The binding site on this head-tail connector protein, from an unclassified Paracoccus, poses a problem of mixed chemistry. Its mostly helical surface combines nonpolar side chains with a tyrosine, an asparagine, a serine and several arginines. Covering nonpolar surface releases water and usually pays, but covering a polar group carries a cost unless a new partner is supplied. A binder has to manage both while holding its own shape.

Target sequence: MVQLVDLDEIKAALRIDGDDEDAALELLCEAVSEAVIAYLKSGADAFIEDGEVPSGAVVPNRVKVATIYWIGVLRRNPDNDTEGAFQLGYPPLPVVSMLYQMRDPALA

Starting sequence of the 64-residue minibinder: PFSDEEVELLIETVDNMFEVAKKKGADDEDLYGLIDILENVKPNVSEKKAKKIEKLIDKIRNYL

This is the structural model for those sequences.
């Protein structure tokens, strides 16, 4: 299982108090992280190895913001968010705006 | 174009990430990343929301 951000980062950025939502947030984080990695394709190779963030790797802040934003979208619209998270064909347009430059790195 | 609800969530998220970045001693690169996100979104929103986005961009730039 891969998570591009930790729970404390999510809760700080979304201003979530307490632990009541921790299990839901972890599920969303896993689903969104996988979708972000899939969107980035080879662009994720800088911080993903064998489906994990290797020890010492740094996830770019732009990737973290996009991941947290997407989690926030799903959290605020739970009826649509559950289906959207499991039907991740394309990210919300704000996420695309944050990440599109990373899809075309000059790395092999 | 983005819905007003999508834009309000984005504004809230970036504003909160700016506050987190300030507490962690963010460097200029992190803050320019936040501004770049907002600039990329601004053309795709209503004029009312674009003005809110501009205010947030100015807030971050003034901190720099």
């Amino acid at each position: 299982m891969v998570q591009l951000v930790d729970l404390d980062e999510i809760k700080a950025a979304l201003r979530i108090d307490g632990d009541d939502e921790d299990a839901a947030l972890e599920l969303l984080c896993e689903a969104v992280s996988e979708a972000v990695i899939a969107y980035l394709k080879s662009g994720a190779d800088a911080f993903i190895e064998d489906g994990e963030v290797p020890s010492g790797a740094v996830v770019p802040n732009r990737v973290k913001v996009a991941t947290i934003y997407w989690i926030g979208v799903l959290r605020r619209n739970p009826d649509n968010d559950t289906e959207g998270a499991f039907q991740l064909g394309y990210p919300p347009l704000p996420v695309v705006s944050m990440l599109y430059q990373m899809r075309d790195p000059a790395l092999a | 174009p983005f819905s007003d609800e999508e834009v309000e969530l984005l504004i809230e998220t970036v504003d909160n990430m700016f506050e987190v970045a300030k507490k962690k001693g963010a460097d200029d690169e992190d803050l320019y990343g936040l501004i770049d996100i907002l600039e990329n979104v601004k053309p795709n929103v209503s004029e009312k929301k674009a003005k809110k986005i501009e205010k947030l961009i100015d807030k971050i730039r003034n901190y720099l």

All structures and binding changes here come from a computational model of the interface, and none is measured. Each candidate is built from, and compared with, the best design so far, called the parent sequence. Changes are always made in the binder. The first parent is the starting design, which the model cannot place on the target with any certainty.

## Candidate 1: L10N

L10N replaces a leucine in the binder's first helix with a small polar amide. What the leucine touches is unknown, since the parent has no settled placement. Relative to the parent sequence, predicted binding deteriorates.

The variant's placement is just as uncertain, so contacts cannot explain the result. Asparagine is less hydrophobic than leucine and a poorer helix former, and either difference could matter. L10 stays.

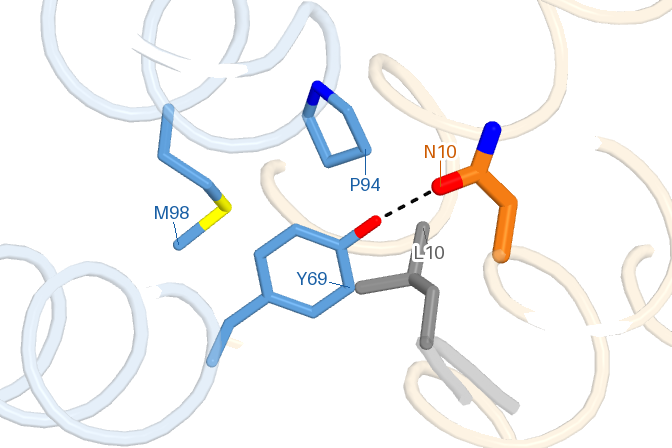
L10N is shown with target residues Y69, P94 and M98, with the old side chain in gray, the new one in orange and the target's residues in blue. Here and below, any dashes link polar atoms that lie close in one sampled model; the text goes by what most predictions agree on, which may be fewer bonds.

## Candidate 2: F2W

F2 sits in the loop before the binder's first helix, with no partners yet assignable. F2W enlarges its aromatic ring. The model suggests that this leaves the binder about as potent at binding the target as the parent sequence.

The complex remains ill-defined. The larger ring brings no evident benefit or penalty, and the change is not kept.

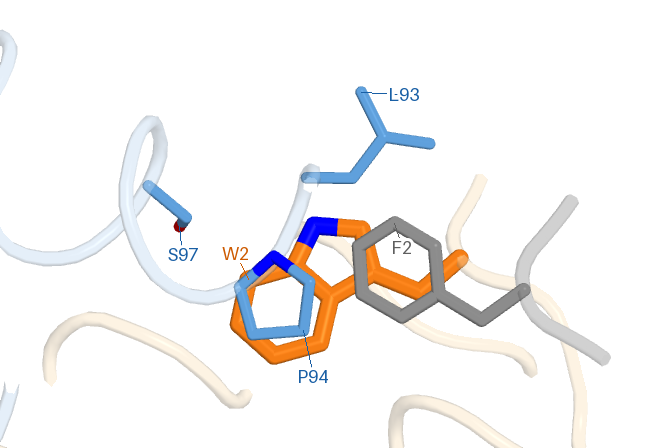
F2W is shown with target residues L93, P94 and S97.

## Candidate 3: F2Y

F2Y adds a hydroxyl to the same ring, whose contacts are still unknown. Placed in the parent sequence, it leaves predicted binding about where it was.

Again no reliable binding geometry emerges. The three large aromatics seem interchangeable at this stage, although a comparison between uncertain complexes is weak evidence. F2 remains.

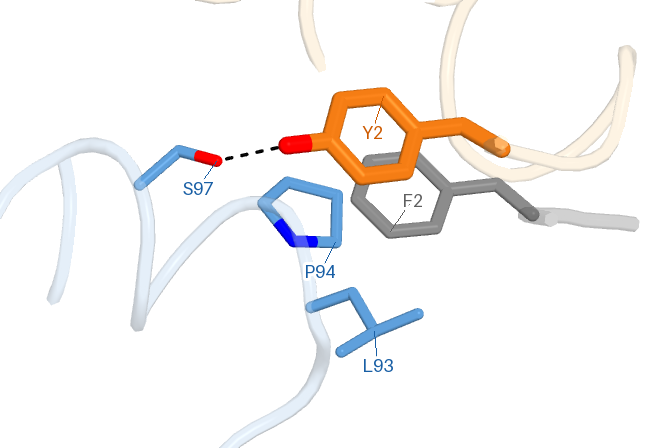
F2Y is shown with target residues L93, P94 and S97.

## Candidate 4: F2Y and L34M

F2Y now comes with L34M, which swaps a branched side chain in the binder's second helix for a more flexible one. Neither original residue has known contacts. In comparison to the parent sequence, the binder carrying both shows essentially no change in computed affinity.

Its position on the target is still unresolved. Since F2Y alone is neutral, the conservative L34M probably does little too. Neither is carried forward.

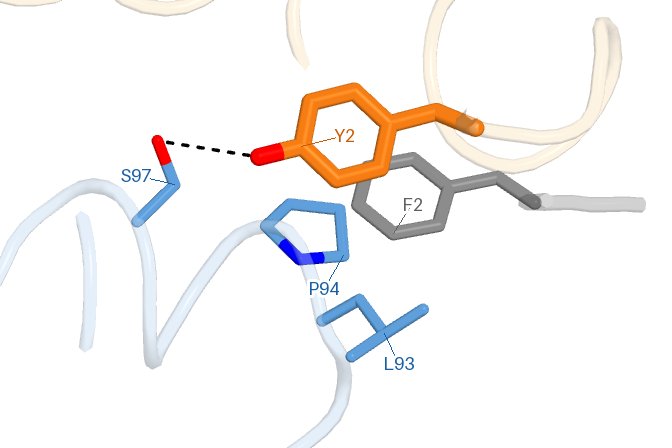
F2Y, one of this candidate's two changes, is shown with target residues L93, P94 and S97.

## Candidate 5: N16R

N16R puts a long, positively charged side chain in place of an asparagine in the binder's first helix, again with no established partners. The modelled grip of this variant on the target loosens.

There is no dependable structure to show why. The site already carries several arginines, so charge repulsion is one possibility, and losing a compact hydrogen-bonding group is another. N16 stays.

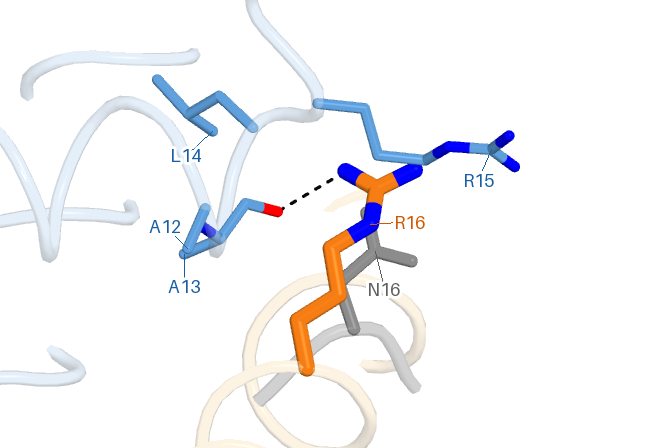
N16R is shown with target residues A12, A13, L14 and R15.

## Candidate 6: N40T

N40 lies in the binder's second helix, its contacts likewise undefined. N40T exchanges the amide for a hydroxyl and a methyl group. Carrying it, the predicted complex appears more stable than that of the parent sequence.

The model now places the binder with confidence. T40 forms a hydrogen bond with the target's R62 and rests against its S97. Threonine may suit this spot because it offers a polar partner and a little nonpolar surface in one short side chain. This candidate becomes the parent.

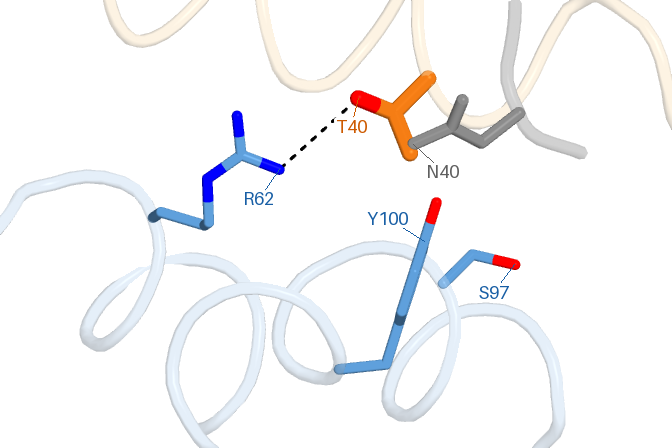
N40T is shown with target residues R62, S97 and Y100.

## Candidate 7: E6I and I37W

In the binder's first helix, E6 lies against the target's P94 and hydrogen-bonds through its backbone to the target's Y69. In the second helix, I37 touches the target's R62, V65 and M98. With E6I and I37W together, predicted binding deteriorates relative to the parent sequence.

The defined placement is lost. Tryptophan may be too bulky for a position already in touch with three target residues, but isoleucine at position 6 could also be responsible. Both changes are dropped.

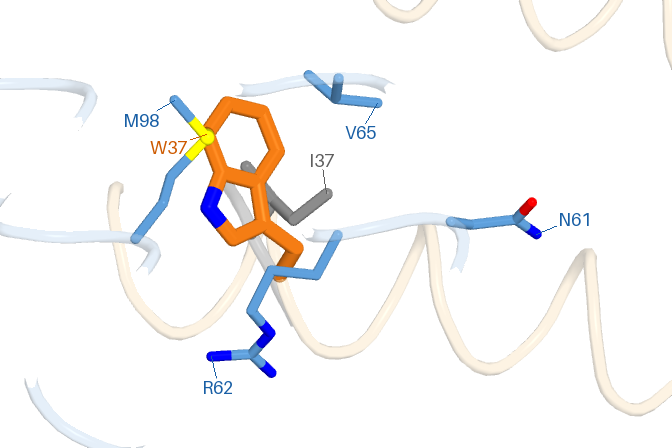
I37W, one of this candidate's two changes, is shown with target residues N61, R62, V65 and M98.

## Candidate 8: E6L

E6L alone replaces the glutamate beside the target's P94 and Y69 with leucine. According to the model, it may render the binder more potent at binding the target.

L6 keeps the backbone hydrogen bond to Y69 and the contact with P94, and also reaches the target's V73. Nearby, the binder's T13 trades the target's I68 for Y69. A valine and a proline offer nothing to a carboxylate, so leucine probably fits better and costs less to remove from water. Its branching is also easier on a helix than isoleucine's, though E6I has not been tested alone. E6L joins the parent sequence.

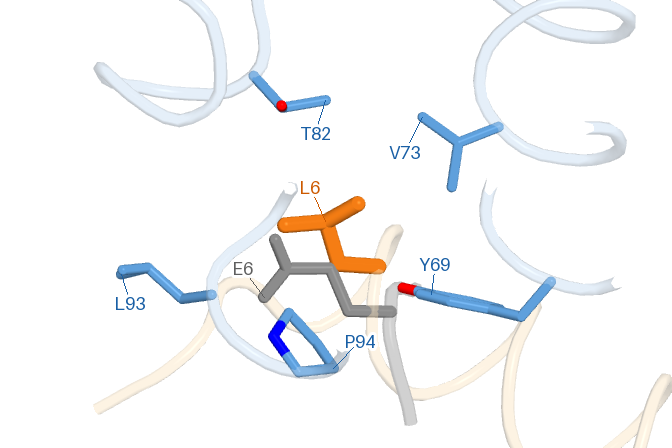
E6L is shown with target residues Y69, V73, T82, L93 and P94.

## Candidate 9: F2H

In the current parent, the binder's F2 lies across the target's L93, P94 and S97. F2H substitutes a smaller, more polar ring. Placed in the parent sequence, it shifts predicted binding unfavorably.

The model can no longer settle on an arrangement for the complex. Histidine is aromatic, but its ring nitrogens prefer water or hydrogen-bond partners, which likely makes it a poor cover for leucine and proline. F2 is retained.

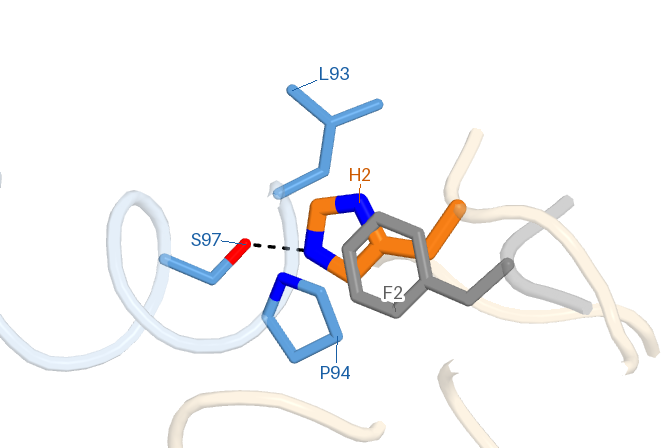
F2H is shown with target residues L93, P94 and S97.

## Candidate 10: F2N

F2N removes the ring altogether from the same patch of target residues L93, P94 and S97. In comparison to the parent sequence, this binder shows a large loss of predicted affinity.

Its placement also becomes uncertain. The series now suggests a preference for a broad hydrophobic face: tryptophan and tyrosine are neutral in the starting design, while here histidine costs something and asparagine much more. The parent keeps F2.

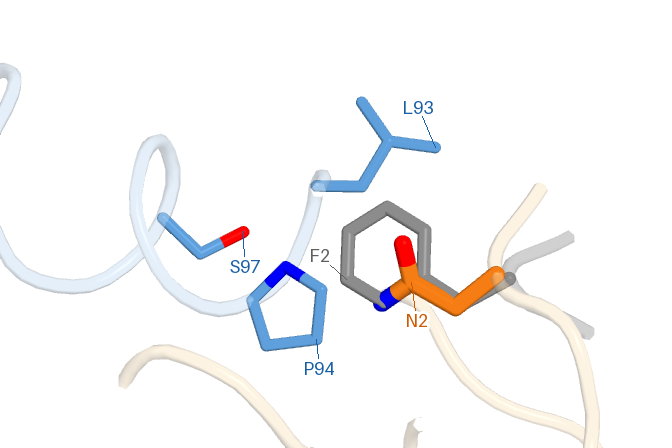
F2N is shown with target residues L93, P94 and S97.

## Candidate 11: L9F

L9, in the binder's first helix, nestles among the target's Y69, G72, V73 and R76. L9F makes it larger and aromatic. The computed grip of the variant on the target tightens.

F9 touches the same four residues, and the binder's T13 loses its contact with Y69, so the gain does not come from new partners. Glycine has no side chain and leaves a hollow on a helix surface, which a flat ring may fill more completely between the tyrosine and arginine. L9F is carried forward.

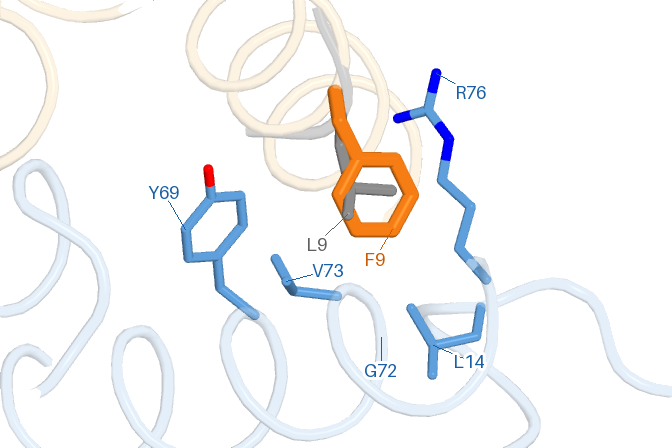
L9F is shown with target residues L14, Y69, G72, V73 and R76.

## Candidate 12: D30V and I37T

Both changes fall in the binder's second helix. D30 hydrogen-bonds to the target's N61, and I37 sits against its R62, V65 and M98. Carrying D30V and I37T, the modelled complex appears more stable than that of the parent sequence.

V30 only grazes N61, and T37 keeps just the V65 contact. Further along the helix, the binder's T40 gives up its hydrogen bond to R62 but meets the target's M98, while the binder's V41 gains the target's P94 and M98. A smaller residue at 37 may let the helix settle closer to this nonpolar patch, which would also fit the result with I37W. Neither change can be credited alone, and both enter the parent sequence.

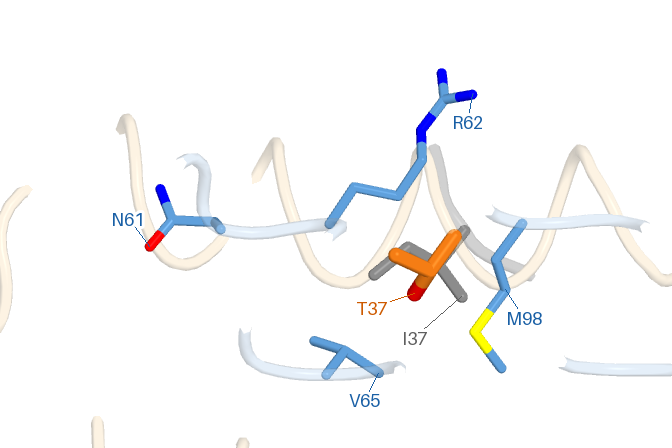
I37T, one of this candidate's two changes, is shown with target residues N61, R62, V65 and M98.

## Candidate 13: G33D and D36S

On the same binder helix, G33 makes only glancing contact with the target's N61, while D36 forms a salt bridge with the target's R62. With G33D and D36S, predicted binding improves relative to the parent sequence.

D33 now lies against N61 and hydrogen-bonds to it, restoring the kind of interaction that D30 once supplied. S36 holds R62 through a hydrogen bond in place of the salt bridge. Giving both polar target residues a partner may be worth more than one ion pair, and replacing glycine may also steady the helix. The two changes are kept together, their separate contributions unknown.

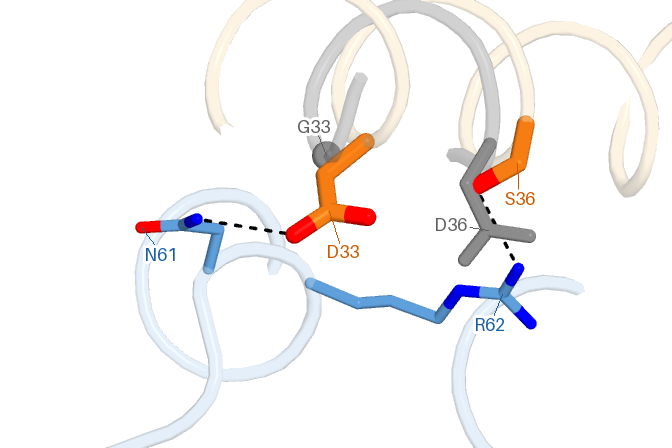
G33D and D36S are shown with target residues N61 and R62.

## Candidate 14: D33Y

D33Y replaces the binder's new aspartate, which touches and hydrogen-bonds to the target's N61, with tyrosine. The model indicates that this may render the binder far less potent at binding the target.

The complex loses its well-defined geometry. Tyrosine can form hydrogen bonds too, but its hydroxyl sits at the far end of a bulky ring. Since both glycine and aspartate are accommodated here, crowding is a plausible cause, along with the lost bond to N61. D33 stays.

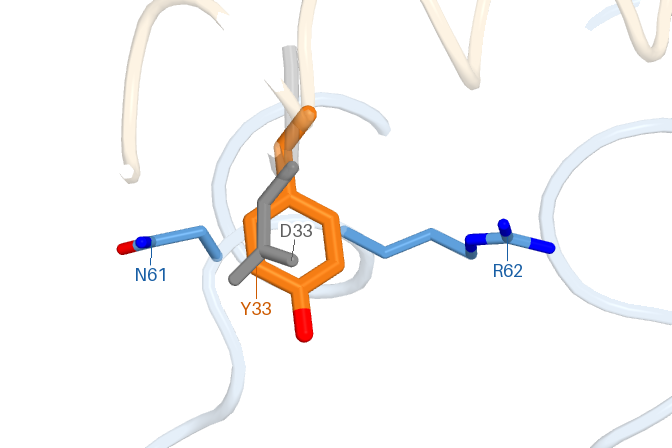
D33Y is shown with target residues N61 and R62.

## Candidate 15: L6E and K51R

The binder's L6 currently touches the target's V73 and makes its backbone hydrogen bond to Y69. K51, in the binder's third helix, has no lasting contact with the target. L6E and K51R, placed in the parent sequence, shift predicted binding very unfavorably.

E6 preserves the backbone bond but contacts P94 instead of V73, and R51 remains unengaged. The binder's V41 loses the target's P94, and a new hydrogen bond from the binder's N44 to the target's S97 evidently does not compensate. The changes are not separated here, but L6E is the likelier cause because it reverses the favorable E6L. Neither is kept.

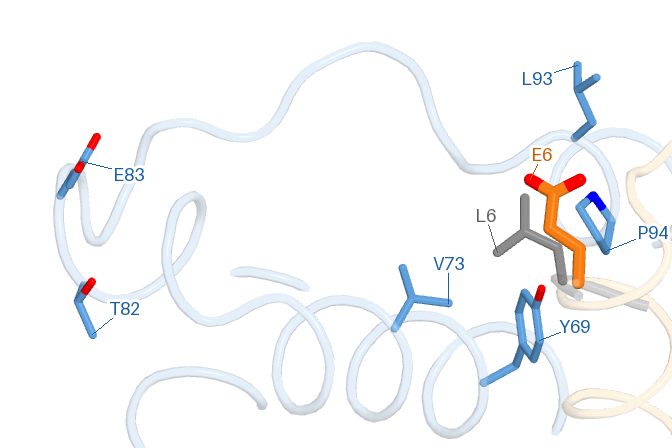
L6E, one of this candidate's two changes, is shown with target residues Y69, V73, T82, E83, L93 and P94.

## Candidate 16: V20A and K24N

V20A and K24N shorten two side chains late in the binder's first helix. V20 rests on the target's A12, while K24 has no consistent partner on the target. In comparison to the parent sequence, the binder carrying both shows about the same predicted affinity.

A20 only brushes A12, and N24 makes no stable contact. The small interaction with A12 therefore seems to contribute little, unless the two changes offset each other. The parent is unchanged.

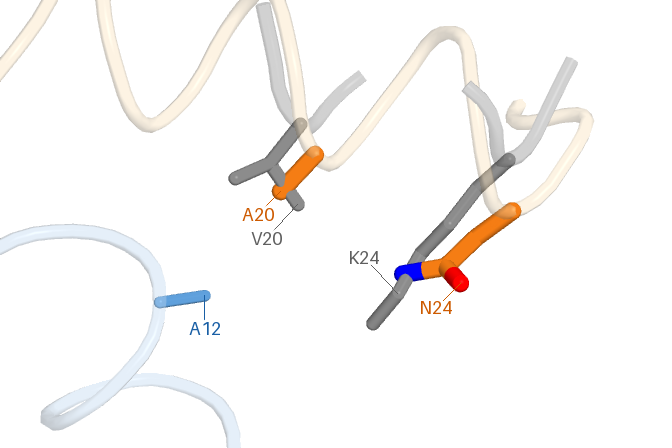
V20A and K24N are shown with target residue A12.

## What this target wants from a binder

The best design is candidate 13, which carries E6L, L9F, D30V, G33D, D36S, I37T and N40T. It is predicted to bind far better than the starting design, with a confidently modelled interface.

Final sequence: PFSDELVEFLIETVDNMFEVAKKKGADDEVLYDLISTLETVKPNVSEKKAKKIEKLIDKIRNYL

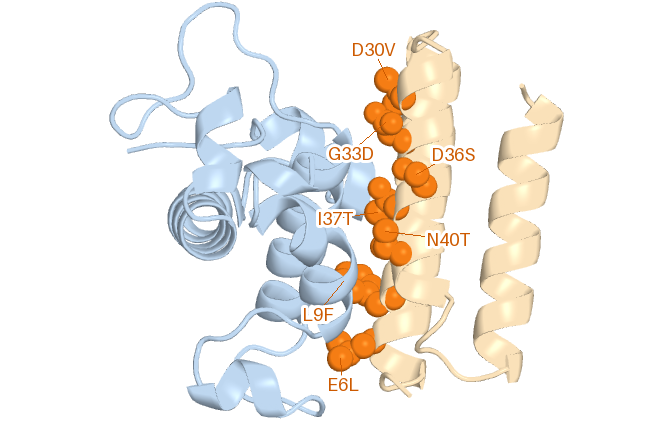
The final complex is shown with the target in pale blue, the binder in pale orange and the side chains that differ from the start as orange spheres.

The predictions favor a hydrophobic face on the binder's opening loop and first helix. Position 2 calls for a large aromatic over the target's L93, P94 and S97, position 6 for leucine against V73, and position 9 for phenylalanine among Y69, G72, V73 and R76. The binder's L10 covers the target's Y69 and M98, and its M17, never varied, meets A13, V65 and I68. The binder's N16 hydrogen-bonds to the target's R15 and the backbone of A13, which may explain in hindsight why arginine fares worse there.

On the second helix, the predictions favor compact side chains. Short polar residues at 33 and 36 pair with the target's N61 and R62. In the final model, the binder's T37 fits against the target's R62, V65 and M98, and its V41 against P94 and M98. Threonine at 40 is the change that first gives the binder a defined placement.

The predictions argue against small polar residues at binder positions 2 and 10, glutamate at 6, arginine at 16, and bulky rings at 33 and possibly 37. Overall, they favor covering the target's nonpolar surface with well-fitting hydrophobic groups and meeting its polar residues with short hydrogen-bonding side chains.